A nanobody against a cyanobacterial dehydrogenase domain

The starting design was a nanobody that sat with all three CDRs and part of its framework against a UDP-glucose/GDP-mannose dehydrogenase C-terminal domain-containing protein from Cyanophyceae. Every structure and binding change here was computed, not measured.

Target: MIAVDKLQQSLKILKGKTIGLLGLTFKPDTDDMRDAPSLDLIQELNRLGAKVKAYDPIISQSGMRHGLTGVVVETDPERLADGCDALVLVTDWKQFEKLDYGKMAKSMEHNLFVDGRNFCDRKELEAAGFQYVGIGH

Starting nanobody: QVQLQESGGGLVQPGGSLRLSCAASGSISSNNYMGWYRQAPGKQREPVAISNKGGWKLYAEPVKGRFTISRDNAQNKVYLQMNSLKPEDTAVYYCWLFEPDLDDESWGQGTQVTVSS

Backbone model:
């Protein structure tokens, strides 16, 4: 997984690290529902010994966990960052453009941001205090 | 303003089936989720099943394998096929619509489902 590779390049050993995921579900206009990349990512991070936290508008607001194991679901996307070593943007929900990334970076252990969708503005994230890493096209 | 109208509730014996329908009307954004919540006496309202327009579906654990959600996107309708009903499925079932681009929820008035031996 490209996102895991980027996390390992910056954090080295993931055991004991806390990774926050922005997004877990597919948006309505997603073509194929047979793959669940966020579930595969959670499983791989858990296998590597990382703790996983997540926020997703549908999962967090509904309270349904969709059989999710190995992940703590947060109800406040800005609180997701508390104690995290990295954030990974998994789903490009429009509301994620408006988060207070400066506040979030201040609550993190390491300020790594992996943009799995190349959705966020690198300059804004770096100005907020993040080490920004995009996923290649 | 979105309006939601449920139908299909009623009294049924254990092991029986019901099909709930919900029609959404009004000004509905194209990016939406529809689904069903339920509230049993003395309990909090809980989600049952959710679907997007692309066919992604999410079920609560107690109903997996027994309930099936489906949508008619052209008519903005959502259905819940409830099979192998149990007394613990007794609740008021509410249609739910969520518009992520507006961060807005809409609820129906609810339809009673009673499963009684």

Numbering ran sequentially along each chain. In CDR1, Tyr33 hydrogen-bonded to the backbone of target Phe26. In CDR2, Trp56 lay against target Thr25, Met33 and Ile58, while in CDR3, Phe98 and Pro100 met target Ile58 and Trp93, respectively. Each trial was built on the best design so far, the baseline.

1. With N52T and D101Y, the predicted grip on the target loosened sharply. Asn52 in CDR2 had rested on target Pro28, while Asp101 in CDR3 had no lasting partner. The variant could not be placed reliably, so contacts offered no explanation.

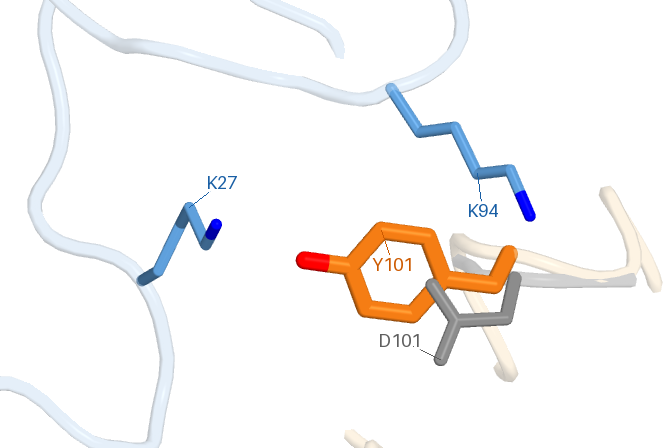
D101Y overlaid on the baseline pose near target Lys27 and Lys94, with the old side chain gray, the new orange and target residues blue. Dashes in these pictures mark polar contacts in a single prediction; some don't hold up in repeat predictions, and the text doesn't count them.

2. The model suggested that N52T, K53R and G54Y left affinity far lower than before. All three CDR2 positions had been beside target Pro28, the last two only grazing it. A tyrosine may have crowded this loop, but no dependable pose emerged to show it.

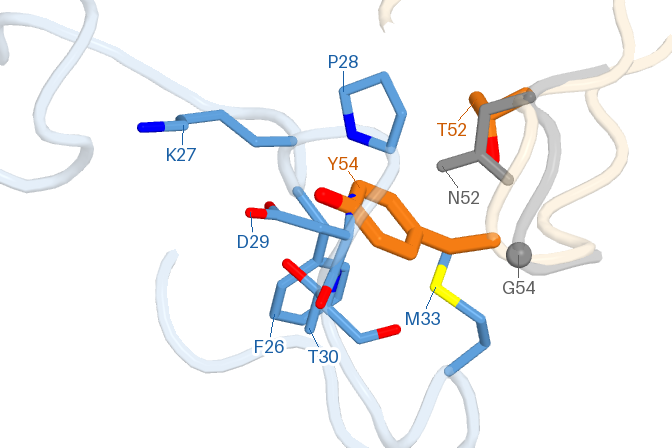
G54Y and N52T overlaid on the baseline pose, near target Phe26 through Thr30 and Met33.

3. The K53R, D103M variant was predicted to bind more avidly than the baseline, and took its place. Arg53 merely brushed target Pro28, as lysine had. Met103 in CDR3 lightly touched target Tyr55, Pro57, Gln61 and Gln95, where aspartate had found no steady partner. Elsewhere, the binder's Tyr37 gained a hydrogen bond to the backbone of target Ser62, Trp96 settled against that serine, and Phe98 reached target Pro57. Shedding a charge may have let this face sit closer.

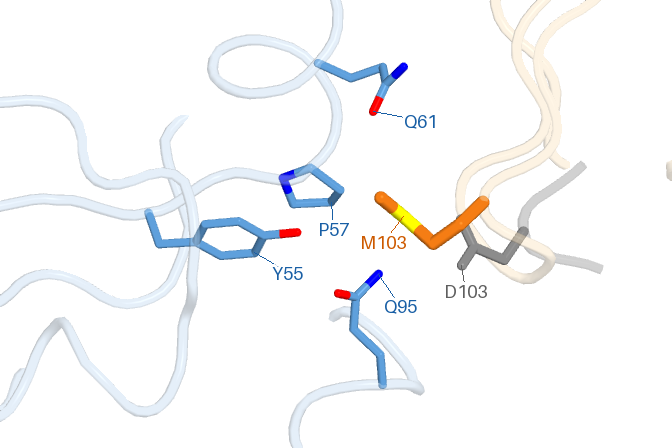
D103M with target Tyr55, Pro57, Gln61 and Gln95.

4. One would have expected the N52T, G54Y, W56M variant to bind much more weakly than the baseline. In CDR2, Asn52 had leaned on target Pro28, Gly54 had skimmed target Met33, and Trp56 had covered target Thr25. The new pose was too uncertain to say which replacement mattered.

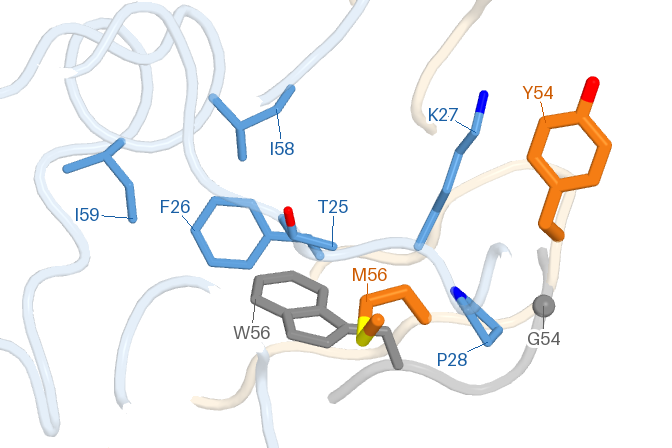
W56M and G54Y with target Thr25 through Pro28, Ile58 and Ile59.

5. Against the baseline, G54Y, W56M and F98L lost heavily on predicted affinity. Besides repeating two CDR2 replacements, this trial shrank Phe98, which had spanned target Pro57, Ile58 and Gln61. Giving up two aromatic rings together may have cost too much packing, though no reliable structure confirmed this.

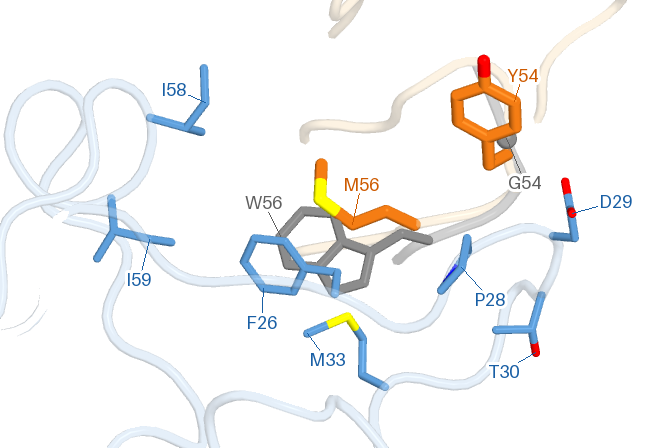
W56M and G54Y with target Phe26, Pro28 through Thr30, Met33, Ile58 and Ile59.

6. With G54K and F98K, the modelled grip loosened. Lys54 went beyond glycine's light touch, resting on target Pro28 and hydrogen-bonding to the backbone of target Thr30. Lys98 hydrogen-bonded to target Gln61 but gave up phenylalanine's packing on target Pro57 and Ile58. The binder's Tyr37 and Trp96 also let go of target Ser62. New polar contacts apparently could not repay those losses.

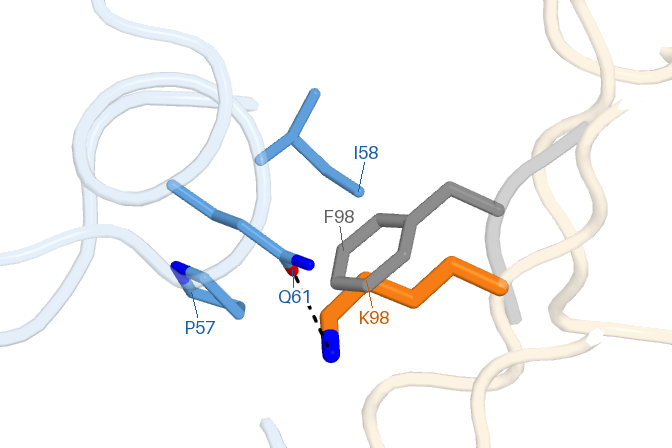
F98K with target Pro57, Ile58 and Gln61.

7. The model put affinity far lower after N52T, G54Y and D101Y. In this baseline, Asp101 lay against target Lys94, while Asn52 and Gly54 bordered target Pro28 and Met33. The variant found no convincing placement, leaving the cause open.

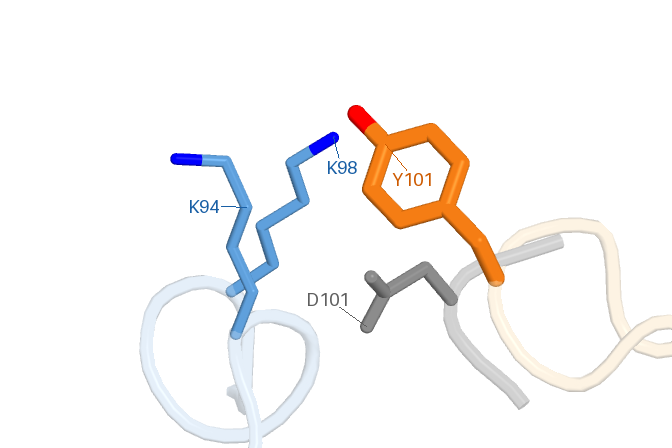
D101Y with target Lys94 and Lys98.

8. The N31D, Y33G, G54Y variant was predicted to bind more avidly, and became the baseline. In CDR1, Asp31 traded asparagine's contact with target Pro28 for a salt bridge to target Lys27 and packing on target Trp93. Gly33 gave up tyrosine's hydrogen bond and broad packing, only grazing target Ile58. Tyr54 lay across target Lys27 and Pro28, and the pose shifted, bringing the binder's Ile50 onto target Ser62 and Trp56 onto target Ile59. Every earlier G54Y variant had kept Tyr33, so removing that ring may have allowed a seating that accommodated the new one.

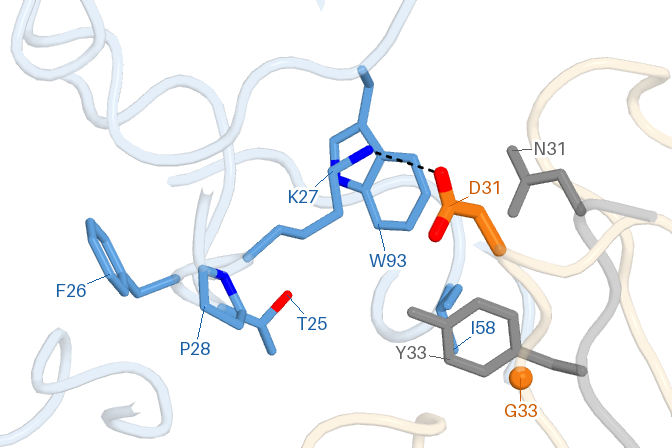
Y33G and N31D with target Thr25 through Pro28, Ile58 and Trp93.

9. One would have expected D31Y, L58I and P100Y to make binding much weaker. They removed the salt bridge to target Lys27, reshaped a CDR2 leucine that met target Ile59, Met64 and Leu68, and enlarged a proline nestled among target Pro57, Ile58 and Trp93. That spot may have been too tight for tyrosine, but no trustworthy pose was available.

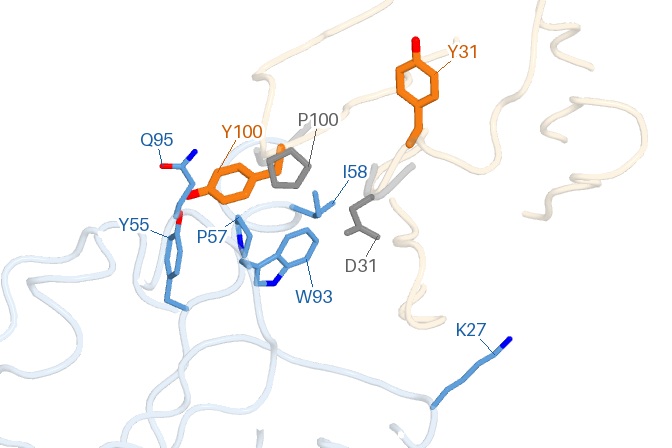
P100Y and D31Y with target Lys27, Tyr55, Pro57, Ile58, Trp93 and Gln95.

10. Against the baseline, N52T, F98L and D101Y won on predicted affinity and were carried forward. Position 52 exchanged a hydrogen bond to target Thr25 for packing on target Ile58. Leu98 kept target Ile58 and Gln61 but lost Pro57. Where aspartate had met only target Lys94, Tyr101 stretched along target Lys94, Gln95 and Lys98, making a backbone hydrogen bond with the last; aromatic rings suit the long hydrocarbon stems of lysines. The binder's Arg53 now formed a salt bridge with target Asp92 and lay on target Trp93, although Asp31 lost its own bridge. N52T and D101Y had fared badly in trial 1, so their value seemed to depend on context.

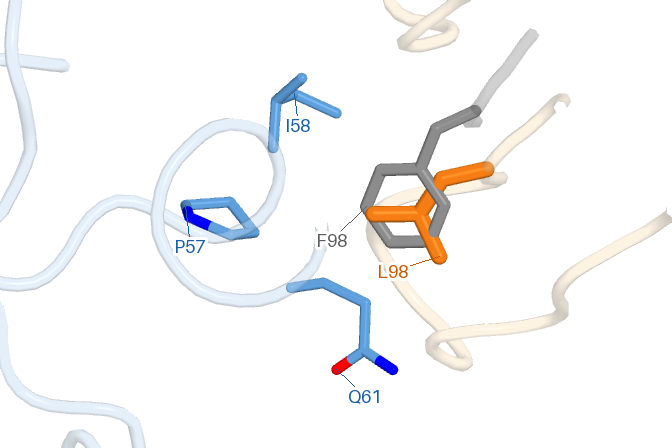
F98L with target Pro57, Ile58 and Gln61.

11. With R53W, Y59M and Y101D, the computed grip loosened. Trp53 held no steady contact, forfeiting arginine's hold on target Asp92 and Trp93. Met59 in CDR2, like tyrosine, only skimmed target Met64 and His66. Asp101 made a salt bridge with target Lys98 but lost target Gln95 and the backbone hydrogen bond. The new charge pair seemingly did not cover the losses.

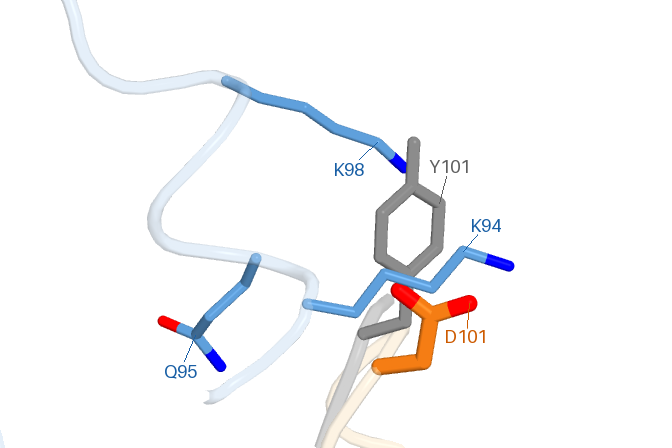
Y101D with target Lys94, Gln95 and Lys98.

12. The model suggested that T52S, R53K and L98Y left affinity about where it was, and the baseline stayed. Position 52 moved from target Ile58 to Trp93. Lys53 kept target Trp93 without the salt bridge, and Tyr98 regained target Pro57. The binder's Tyr54 and Asp31 gained hydrogen bonds to the target backbone, while Pro100 lost one. Gains and losses appeared to cancel.

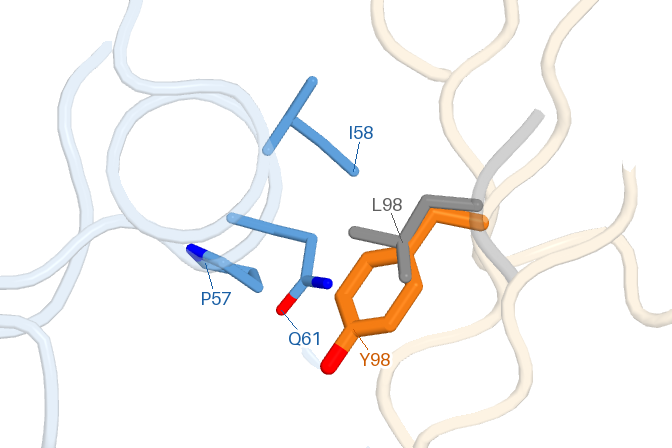
L98Y with target Pro57, Ile58 and Gln61.

13. The R53K, L58K, Y101F variant was predicted to bind far less avidly, and had no credible pose. Lys53 had just been tolerated, and Phe101 kept the ring that had lain along the target's lysines. Suspicion therefore fell on Lys58, a charge where leucine had met hydrophobic target Ile59 and Met64, though it was never tested alone.

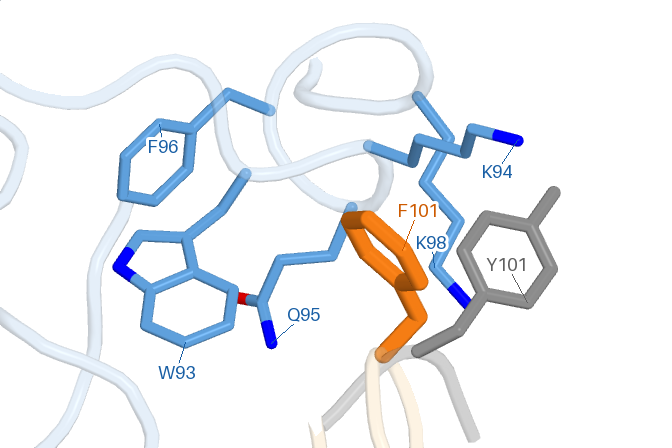
Y101F overlaid on the baseline pose, near target Trp93 through Phe96 and Lys98.

14. One would have expected much weaker binding from D31L, R53E and Y54G. Leu31, like aspartate, made only glancing contacts. Glu53 kept target Trp93 and hydrogen-bonded to target Thr25, but lost the salt bridge to Asp92, whose negative charge would presumably repel it. Gly54 surrendered tyrosine's packing on target Thr25, and the binder's Tyr101 lost target Gln95 and its hydrogen bond to Lys98.

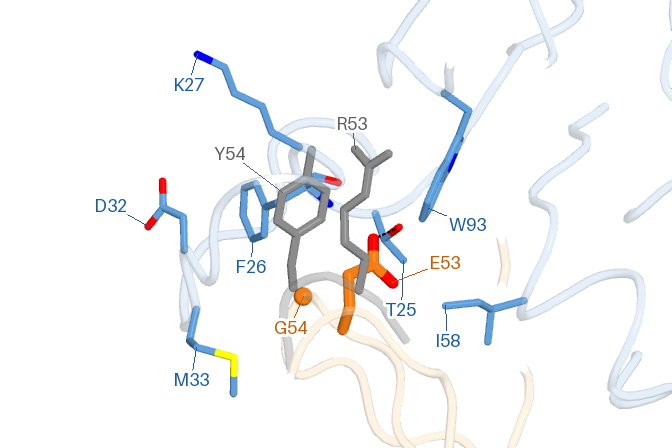
R53E and Y54G with target Thr25 through Lys27, Asp32, Met33, Ile58 and Trp93.

15. Against the baseline, G33D, W96Y and Y101G lost badly on predicted affinity. They put a charge near target Ile58, shrank the CDR3 tryptophan covering target Ile58, Gln61 and Ser62, and removed the ring along target Lys94 and Lys98. Any could have hurt, and the pose was too uncertain to separate them.

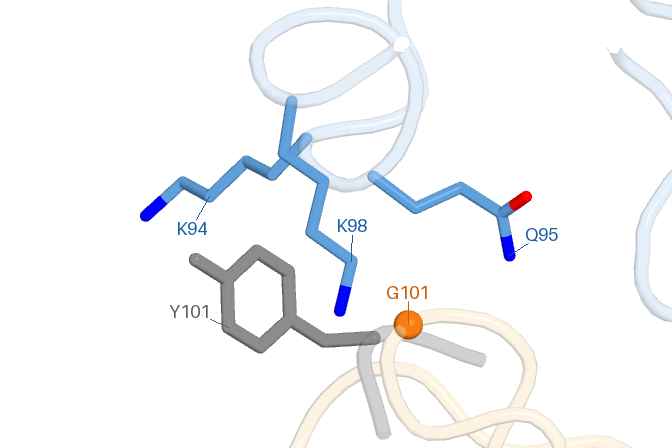
Y101G overlaid on the baseline pose, near target Lys94, Gln95 and Lys98.

The best design came from trial 10 and carried N31D, Y33G, N52T, K53R, G54Y, F98L, D101Y and D103M. Its interface was modelled with confidence, and it was predicted to bind far better than the start.

Final nanobody: QVQLQESGGGLVQPGGSLRLSCAASGSISSDNGMGWYRQAPGKQREPVAISTRYGWKLYAEPVKGRFTISRDNAQNKVYLQMNSLKPEDTAVYYCWLLEPYLMDESWGQGTQVTVSS

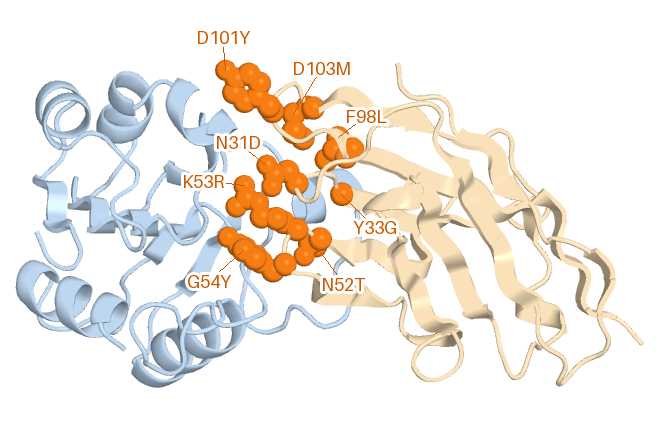
The whole final complex, with the target pale blue, the binder pale orange and side chains differing from the start as orange spheres.

Since replacements always came in groups, the lessons were inferences. The predictions favored hydrophobic cover for the target's Pro57–Ser62 helical stretch and Met64, supplied by the binder's Ile50, Leu58, Trp96, Pro100, Met103 and a leucine or aromatic ring at 98, with Tyr37 hydrogen-bonding to the target backbone. They favored a long positive side chain at binder position 53, beside target Asp92 and Trp93, and tyrosine at 101, along target Lys94, Gln95 and Lys98. Against target Thr25 and Phe26, they favored the binder's Tyr54 and Trp56, with glycine at 33 accompanying them. They argued against charges at binder positions 33, 58 and 98, an acid at 53, a bulky ring at 100, and trading broad packing for isolated polar contacts.